# Nanobody mutations against a bacterial acyl carrier protein

The target was a bacterial acyl carrier protein.

Target sequence: MSEDIGVADRVVALLTQRLGILPEMVKPTAELAEDLGVDSVDAVEFTLGLEREFNVALPDQVIADVRTVQDVIDLVRERTRALSEAGRG

Starting nanobody, numbered sequentially along the chain: QVKLEESGGGLVQAGGSLRLSCAASGRTSSIVGYGWFRQTPGKERELVAAIRSRGGTTHYADSVKGRFTISRDNAKSTVYLQMNSLKPEDTAVYYCAAWDEYIGSYYWGPGTQVTVSS

This is the structural model for those sequences.
Amino acid sequence: MSEDIGVADRVVALLTQRLGILPEMVKPTAELAEDLGVDSVDAVEFTLGLEREFNVALPDQVIADVRTVQDVIDLVRERTRALSEAGRG
Amino acid sequence: QVKLEESGGGLVQAGGSLRLSCAASGRTSSIVGYGWFRQTPGKERELVAAIRSRGGTTHYADSVKGRFTISRDNAKSTVYLQMNSLKPEDTAVYYCAAWDEYIGSYYWGPGTQVTVSS
Repeated sequence: MSEDIGVADRVVALLTQRLGILPEMVKPTAELAEDLGVDSVDAVEFTLGLEREFNVALPDQVIADVRTVQDVIDLVRERTRALSEAGRG
Repeated sequence: QVKLEESGGGLVQAGGSLRLSCAASGRTSSIVGYGWFRQTPGKERELVAAIRSRGGTTHYADSVKGRFTISRDNAKSTVYLQMNSLKPEDTAVYYCAAWDEYIGSYYWGPGTQVTVSS
């Protein structure tokens, strides 16, 4: 519940502050590689930032299909929600 | 303490070209990207083009793709906007902006007017 609040803003902050991408470029439909210029080194740094920021695990299998900023936001929401639901049990 | 100054604006006929320049001075080491924005009266500023400091990746608004080119001369701390095939709709005040990663905000230039007559 609180995990879903501000996920998009926090993802944008990681892209802008860690990778130096202008906030106006970071649209939900923007492709990380083609539109934002995220290369393989950037991707590693970004993934580590996401894991630390949201306290989630993002192994290579999980991130393989991520292409856009919205894909990242959706993935983080899904992973944080799954952790919250598991904790209820 | 980053100062931005635009130049190269003016009056041009539709179909013409202009080249805007933005000179950056001061403590630019924390600047991670530059952009050109434009604004018409009564509307919000819109991003026109951006260039990332590392790698030089560029981004363009759909309305200017194929007509405008952003570029950068690292040695002179200068960012350019080459504007070709200008349309009356491109008439606006154009602002240079620099994104400071530590402050998390923009430095802005004072703006330069571009007027495209039909």

All structures here were computed, so read every effect on binding as a prediction and not a measurement.

## Thr57Ser

The nanobody's Thr57, in CDR2, rested against Gly37 in a target loop. With serine there, predicted affinity was essentially unchanged, and the starting design remained the parent. The mutant could not be placed reliably on the target, but threonine's methyl group apparently contributed little.

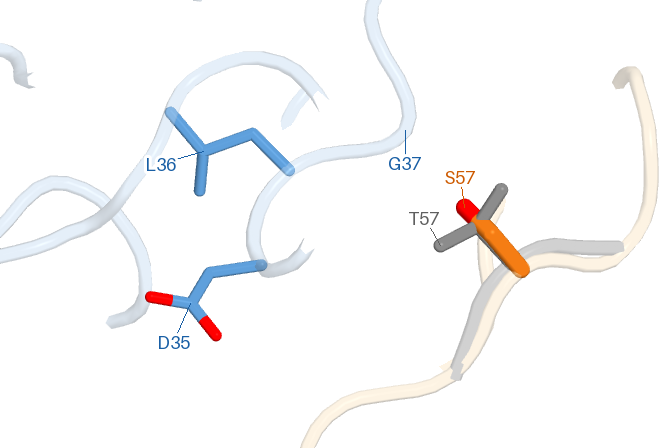
Thr57Ser is overlaid on the parent's pose near Asp35, Leu36 and Gly37, with the old side chain gray, the new one orange and target residues blue. Only one of the repeated predictions is pictured each time, with dashes for its possible hydrogen bonds; the text goes by what most predictions agree on, which may be fewer bonds.

## Glu101Tyr

Glu101, in CDR3, only grazed the target's helical Gln17. Exchanging its charge for an aromatic ring left predicted affinity about level, and the mutation was not kept. The mutant's pose was uncertain, though the result suggested little dependence on this carboxylate.

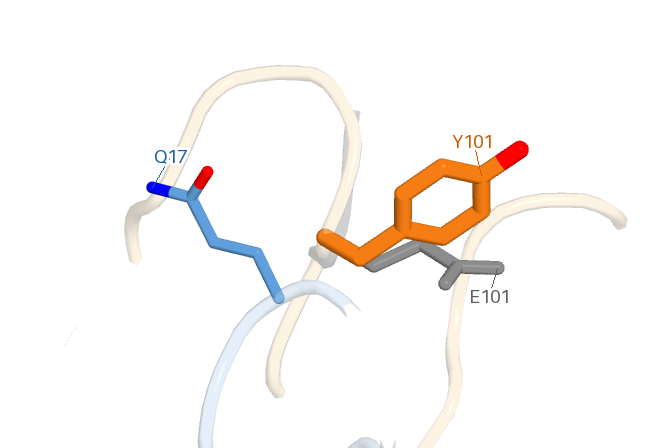
Glu101Tyr is shown beside target Gln17.

## Tyr34Trp + Gly35Leu

Both of these CDR1 residues made marginal contact with Leu22 in a target loop. Predicted affinity fell when they were enlarged together, so the parent stayed. No dependable pose emerged. The added bulk may have crowded the interface or the nanobody's own fold, and either mutation could have been responsible.

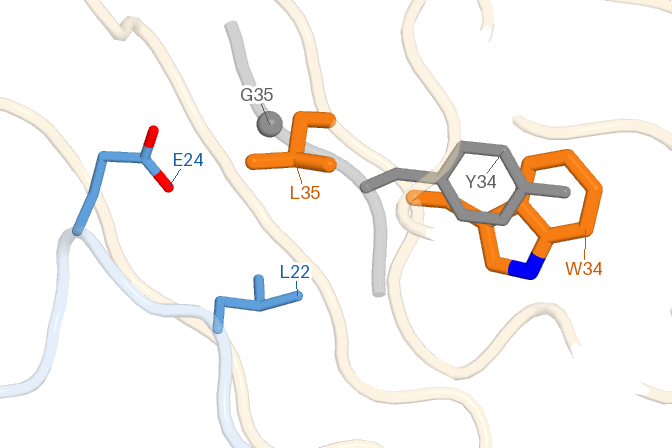
Tyr34Trp + Gly35Leu is shown with target Leu22 and Glu24.

## Tyr106Glu

Tyr106, in CDR3, lay against target Leu22, Pro23 and Glu24 and hydrogen-bonded to Glu24. Glutamate lowered predicted affinity and was discarded. Its contacts could not be established, but it removed a broad packing surface and probably brought a negative charge close to the target's own carboxylate.

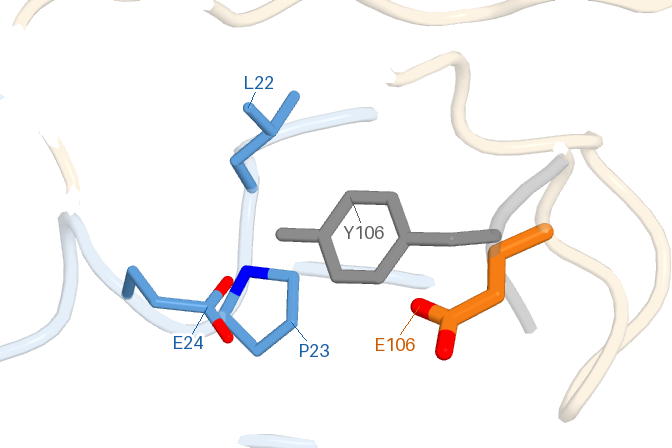
Tyr106Glu is overlaid on the parent's pose beside target Leu22, Pro23 and Glu24.

## Tyr106Arg

Arginine next replaced the same tyrosine, with its ring contacts and its hydrogen bond to target Glu24. Again predicted affinity fell, and tyrosine was retained. The pose was unresolved. Since both charges did worse, losing the ring and its hydroxyl was a likelier common cause than repulsion.

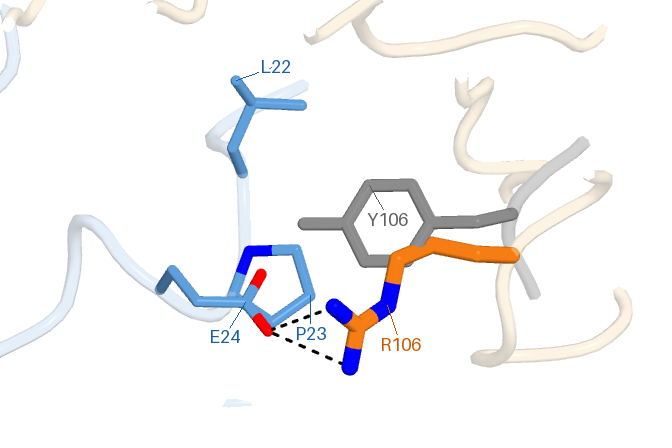
Tyr106Arg is shown with target Leu22, Pro23 and Glu24.

## Val32Leu + Gly104Asn

Val32, in CDR1, sat against the target's loop residue Gly20, while Gly104, in CDR3, had no persistent partner. Predicted affinity rose, and this mutant became the parent.

Leu32 kept the Gly20 contact and also reached target Gln17, which Asn104 both touched and hydrogen-bonded. Tyr106 lost its contact with target Pro23. Surrounding the exposed glutamine probably outweighed that loss, although the two mutations were not tested separately.

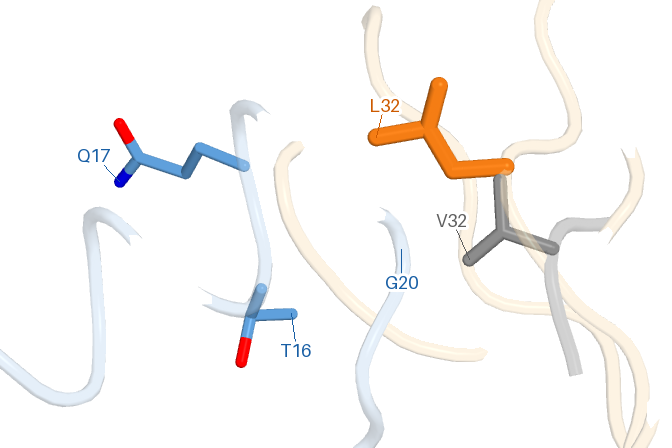
Val32Leu is shown with target Thr16, Gln17 and Gly20.

## Leu32Ile + Arg54Leu

Leu32 now covered target Gln17 and Gly20, and Arg54, in CDR2, formed a salt bridge with the target's helical Asp42. The pair produced a steep fall in predicted affinity and was dropped. There was no trustworthy pose to inspect. Leucine could not replace the salt bridge, and isoleucine, which branches nearer the backbone, may have fitted less well.

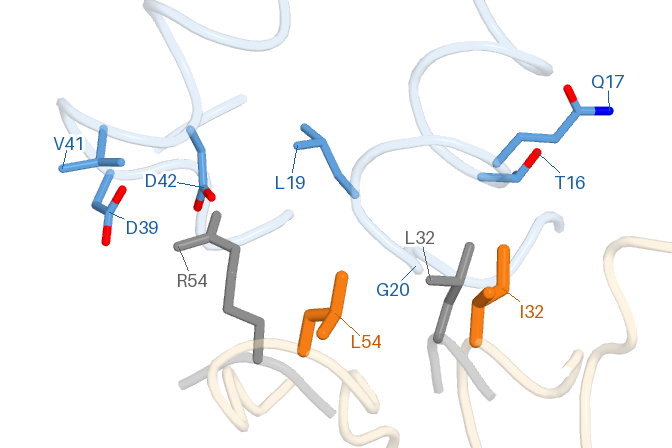
Leu32Ile + Arg54Leu is shown with target residues including Gln17, Gly20, Asp39 and Asp42.

## Gly33Pro + Arg52Gln

Gly33, in CDR1, brushed target Gly20. Arg52, in CDR2, lay against target Leu19 and Ile21, hydrogen-bonded to the Leu19 backbone and formed a salt bridge with Asp42. Predicted affinity fell sharply, leaving the parent in place. The binding geometry was uncertain, but neutral glutamine could not supply the charge pairing, and proline may also have strained CDR1.

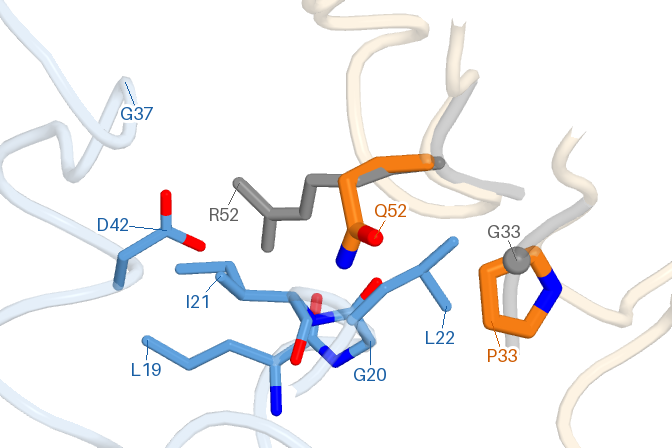
Gly33Pro + Arg52Gln is overlaid on the parent's pose near target Leu19, Gly20, Ile21 and Asp42.

## Tyr34Lys + Arg54Lys

Tyr34 skimmed target Leu22, and Arg54 paired with target Asp42. With lysine at both positions, predicted affinity fell a long way, and neither was kept. No reliable complex was obtained. Lysine preserved the charge at 54 but lacked arginine's reach and flat hydrogen-bonding group. Alternatively, losing the ring at 34 may have unsettled the nanobody.

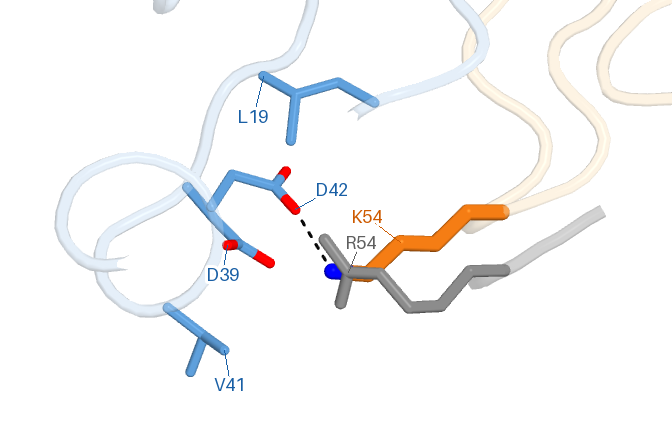
Arg54Lys is shown with target Leu19, Asp39, Val41 and Asp42.

## Gly33Ala

Gly33 offered only slight contact with target Gly20. Adding a methyl group raised predicted affinity, and the mutant became the parent.

Ala33 settled against target Leu22, and the nanobody's framework residue Leu47 gained contact with that leucine too. Because this mutation came alone, the gain could be assigned to it. The methyl probably filled a small gap beside the hydrophobic side chain, and it may also have steadied CDR1.

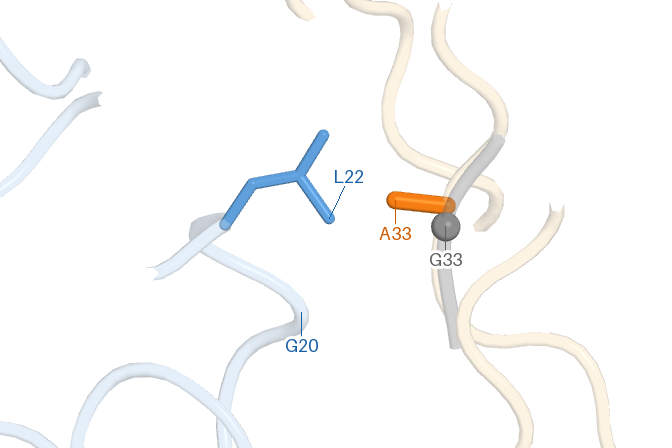
Gly33Ala is shown with target Gly20 and Leu22.

## Thr57Val + Asn104Pro

Thr57 by now only grazed target Gly37, whereas Asn104 touched and hydrogen-bonded to target Gln17. Predicted affinity rose with the pair, which was carried forward.

Val57 remained peripheral, and Pro104 gave up the hydrogen bond, keeping only faint contact with Gln17. Elsewhere, Arg52 gained a hydrogen bond to the backbone of target Gly37, and Trp99, in CDR3, gained one to the backbone of target Thr16. The mutated residues' own contacts did not explain the rise. Proline may have stiffened CDR3 in a useful shape.

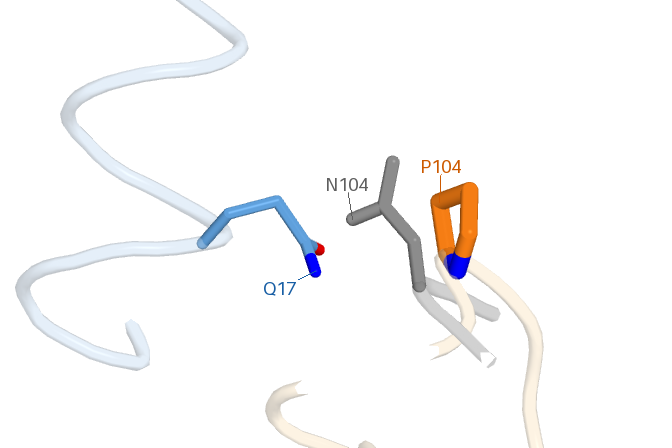
Asn104Pro is shown beside target Gln17.

## Leu32Asn + His59Ile

Leu32 lay against target Gln17 and Gly20, and His59, in CDR2, against the target's helical Met25. A large fall in predicted affinity followed, so the parent was retained. The mutant's placement was doubtful. Polar asparagine may have replaced leucine poorly, or branched isoleucine may have fitted the methionine less well than a flat ring.

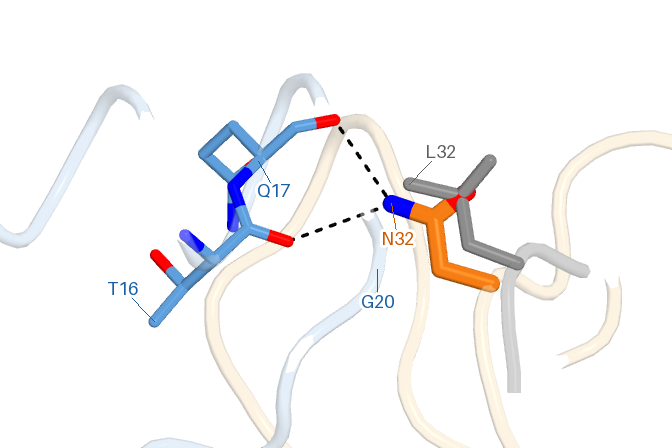
Leu32Asn is shown with target Thr16, Gln17 and Gly20.

## Tyr102Pro + Tyr106Asn

Tyr102, in CDR3, lightly touched target Gln17. Tyr106 contacted target Leu22 and Glu24 and hydrogen-bonded to the latter. Predicted affinity fell heavily, and the mutant was set aside without a clear pose. Losing the ring at 106 fitted the earlier results there, though proline at 102 could also have distorted the loop.

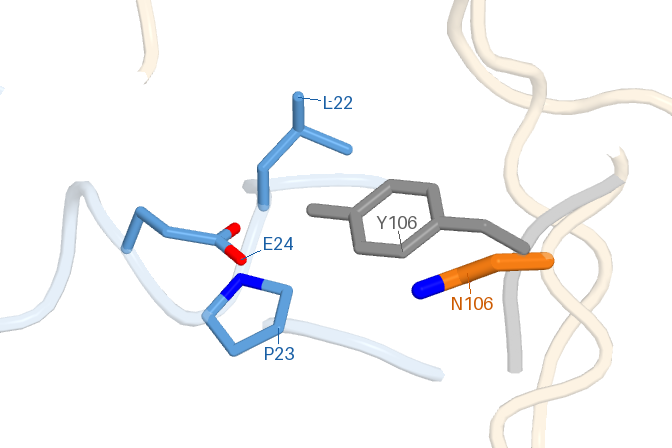
Tyr106Asn is overlaid on the parent's pose beside target Leu22, Pro23 and Glu24.

## Gly55Ser + Val57Ser

In CDR2, Gly55 had no lasting target contact, and Val57 just reached target Gly37. The two serines brought a rise in predicted affinity and entered the parent.

Ser55 brushed target Asp39, and Ser57 brushed target Leu36 and Gly37. Such light contacts hardly explained the gain, though small polar groups may have suited this acidic edge. Serine at 57 had earlier been neutral, but that comparison was with threonine in a different parent, so it did not isolate the effect of Ser55.

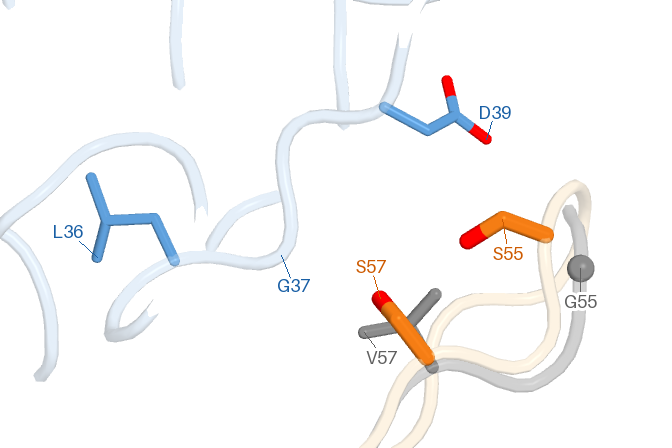
Gly55Ser + Val57Ser is shown with target Leu36, Gly37 and Asp39.

## Arg52Ser + Tyr102His

Arg52 hydrogen-bonded to the backbones of target Leu19 and Gly37, lay against Leu19 and Ile21, and paired with Asp42. Tyr102 only skimmed target Gln17. Predicted affinity fell steeply, and the parent stood.

Neither new residue held a consistent contact. Arg54 also lost its salt bridge to target Asp39 and its contact with Val41, while Trp99 lost a hydrogen bond to target Gln17. Removing Arg52 was the likelier cause, since serine was too short to span its partners, but the histidine's share remained unknown.

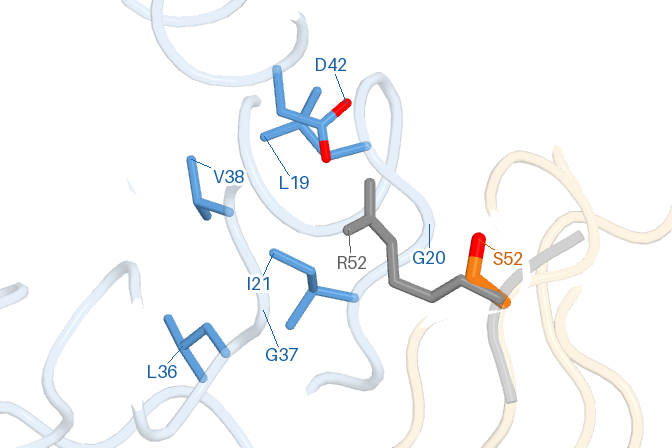
Arg52Ser is shown with target residues including Leu19, Ile21, Gly37 and Asp42.

## Glu101Asp + Tyr106Pro

Glu101 now made a backbone hydrogen bond with target Gln17, and Tyr106 still engaged target Leu22 and Glu24. This mutant showed a large fall in predicted affinity and was not kept. Its pose could not be settled. Aspartate could in principle preserve a backbone interaction, so suspicion fell mainly on proline, which removed the aromatic ring and constrained the chain.

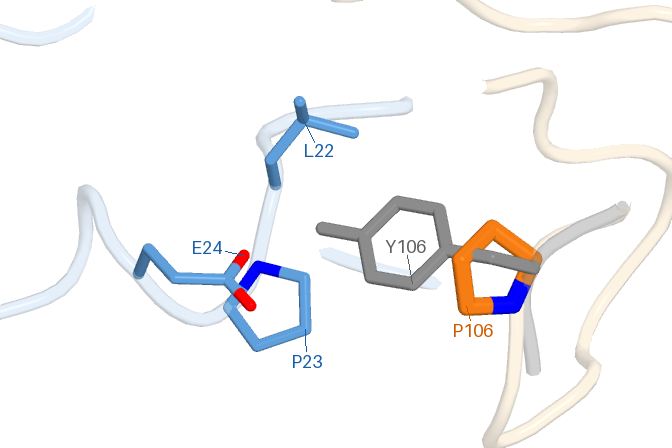
Tyr106Pro is overlaid on the parent's pose beside target Leu22, Pro23 and Glu24.

## Trp99Tyr + Tyr102Ser

Trp99 spread across target Thr16, Gln17, Leu22 and Pro23, hydrogen-bonding to Gln17 and the Thr16 backbone. Tyr102 was at the fringe of Gln17. Predicted affinity fell, and the parent was unchanged.

Tyr99 retained only the Leu22 contact, and Ser102 had no regular partner. Pro104 moved against target Gln17, but Glu101 lost its backbone hydrogen bond there. The smaller ring probably could not bridge the surface that the indole had covered, although Ser102 may have contributed.

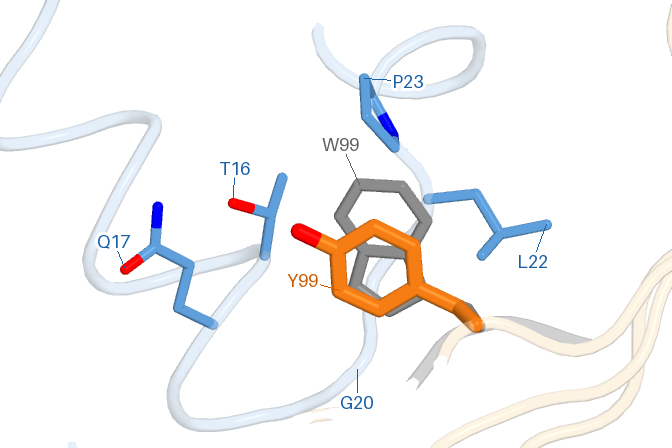
Trp99Tyr is shown with target Thr16, Gln17, Gly20, Leu22 and Pro23.

## Ala50Leu + Asp100Phe

Ala50, in CDR2, sat against target Leu22, and Asp100, in CDR3, had marginal contact with target Gln17. Enlarging both made predicted affinity fall sharply, and the mutant was rejected. No credible pose was found. Leucine may have overfilled the space beside Leu22, or phenylalanine may have disturbed CDR3.

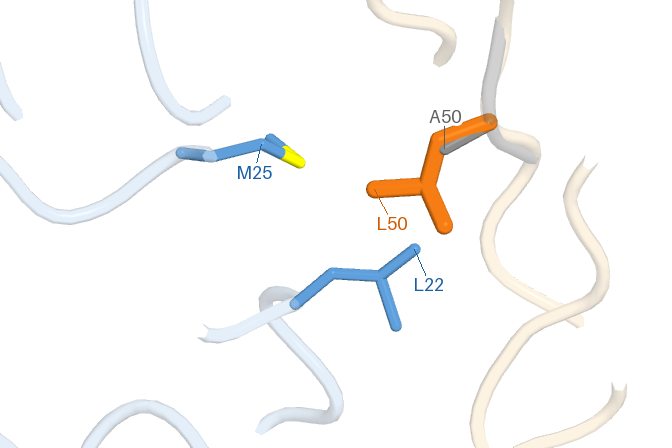
Ala50Leu is overlaid on the parent's pose near target Leu22 and Met25.

## What the predictions favored

The best design was the parent established by Gly55Ser + Val57Ser. Relative to the start it carried Val32Leu + Gly33Ala + Gly55Ser + Thr57Ser + Gly104Pro. Its predicted affinity was far higher, and its interface was modeled with confidence.

Final sequence: QVKLEESGGGLVQAGGSLRLSCAASGRTSSILAYGWFRQTPGKERELVAAIRSRSGSTHYADSVKGRFTISRDNAKSTVYLQMNSLKPEDTAVYYCAAWDEYIPSYYWGPGTQVTVSS

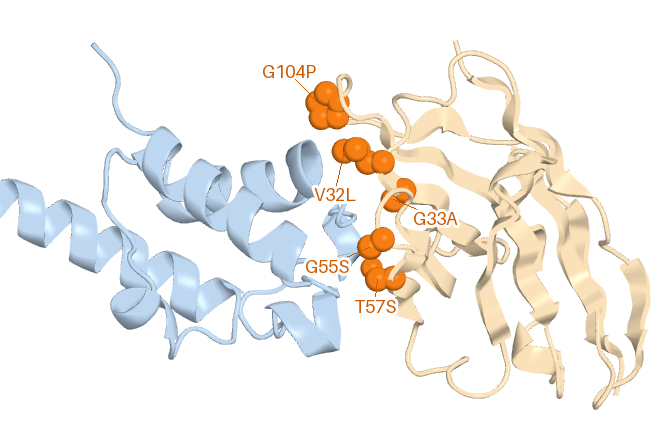
The final complex is shown with the target pale blue, the nanobody pale orange and the side chains that differ from the start as orange spheres.

Around target Leu22, the predictions favored close hydrophobic packing, with small alanines at nanobody positions 33 and 50 alongside Leu47 and the rings of Trp99 and Tyr106. Tyrosine at 106 also supplied a hydrogen bond to target Glu24, while Phe37 lay against that glutamate and His59 against target Met25. Near target Gln17, they favored leucine at 32, a large ring with a hydrogen-bond donor at 99, and a CDR3 shape that let the backbone at 101 take part.

At the target's acidic Asp39 and Asp42, the predictions favored arginine at 52 and 54, with Arg52 also reaching the target backbone. Small serines were accommodated nearby at 55 and 57, as was proline at 104 in CDR3.

The predictions argued against replacing Tyr106 with a charged residue of either sign. They also disfavored mutants that removed either arginine, shrank Trp99 or added bulk at 34, 35 or 50, although those changes were only ever tested in pairs.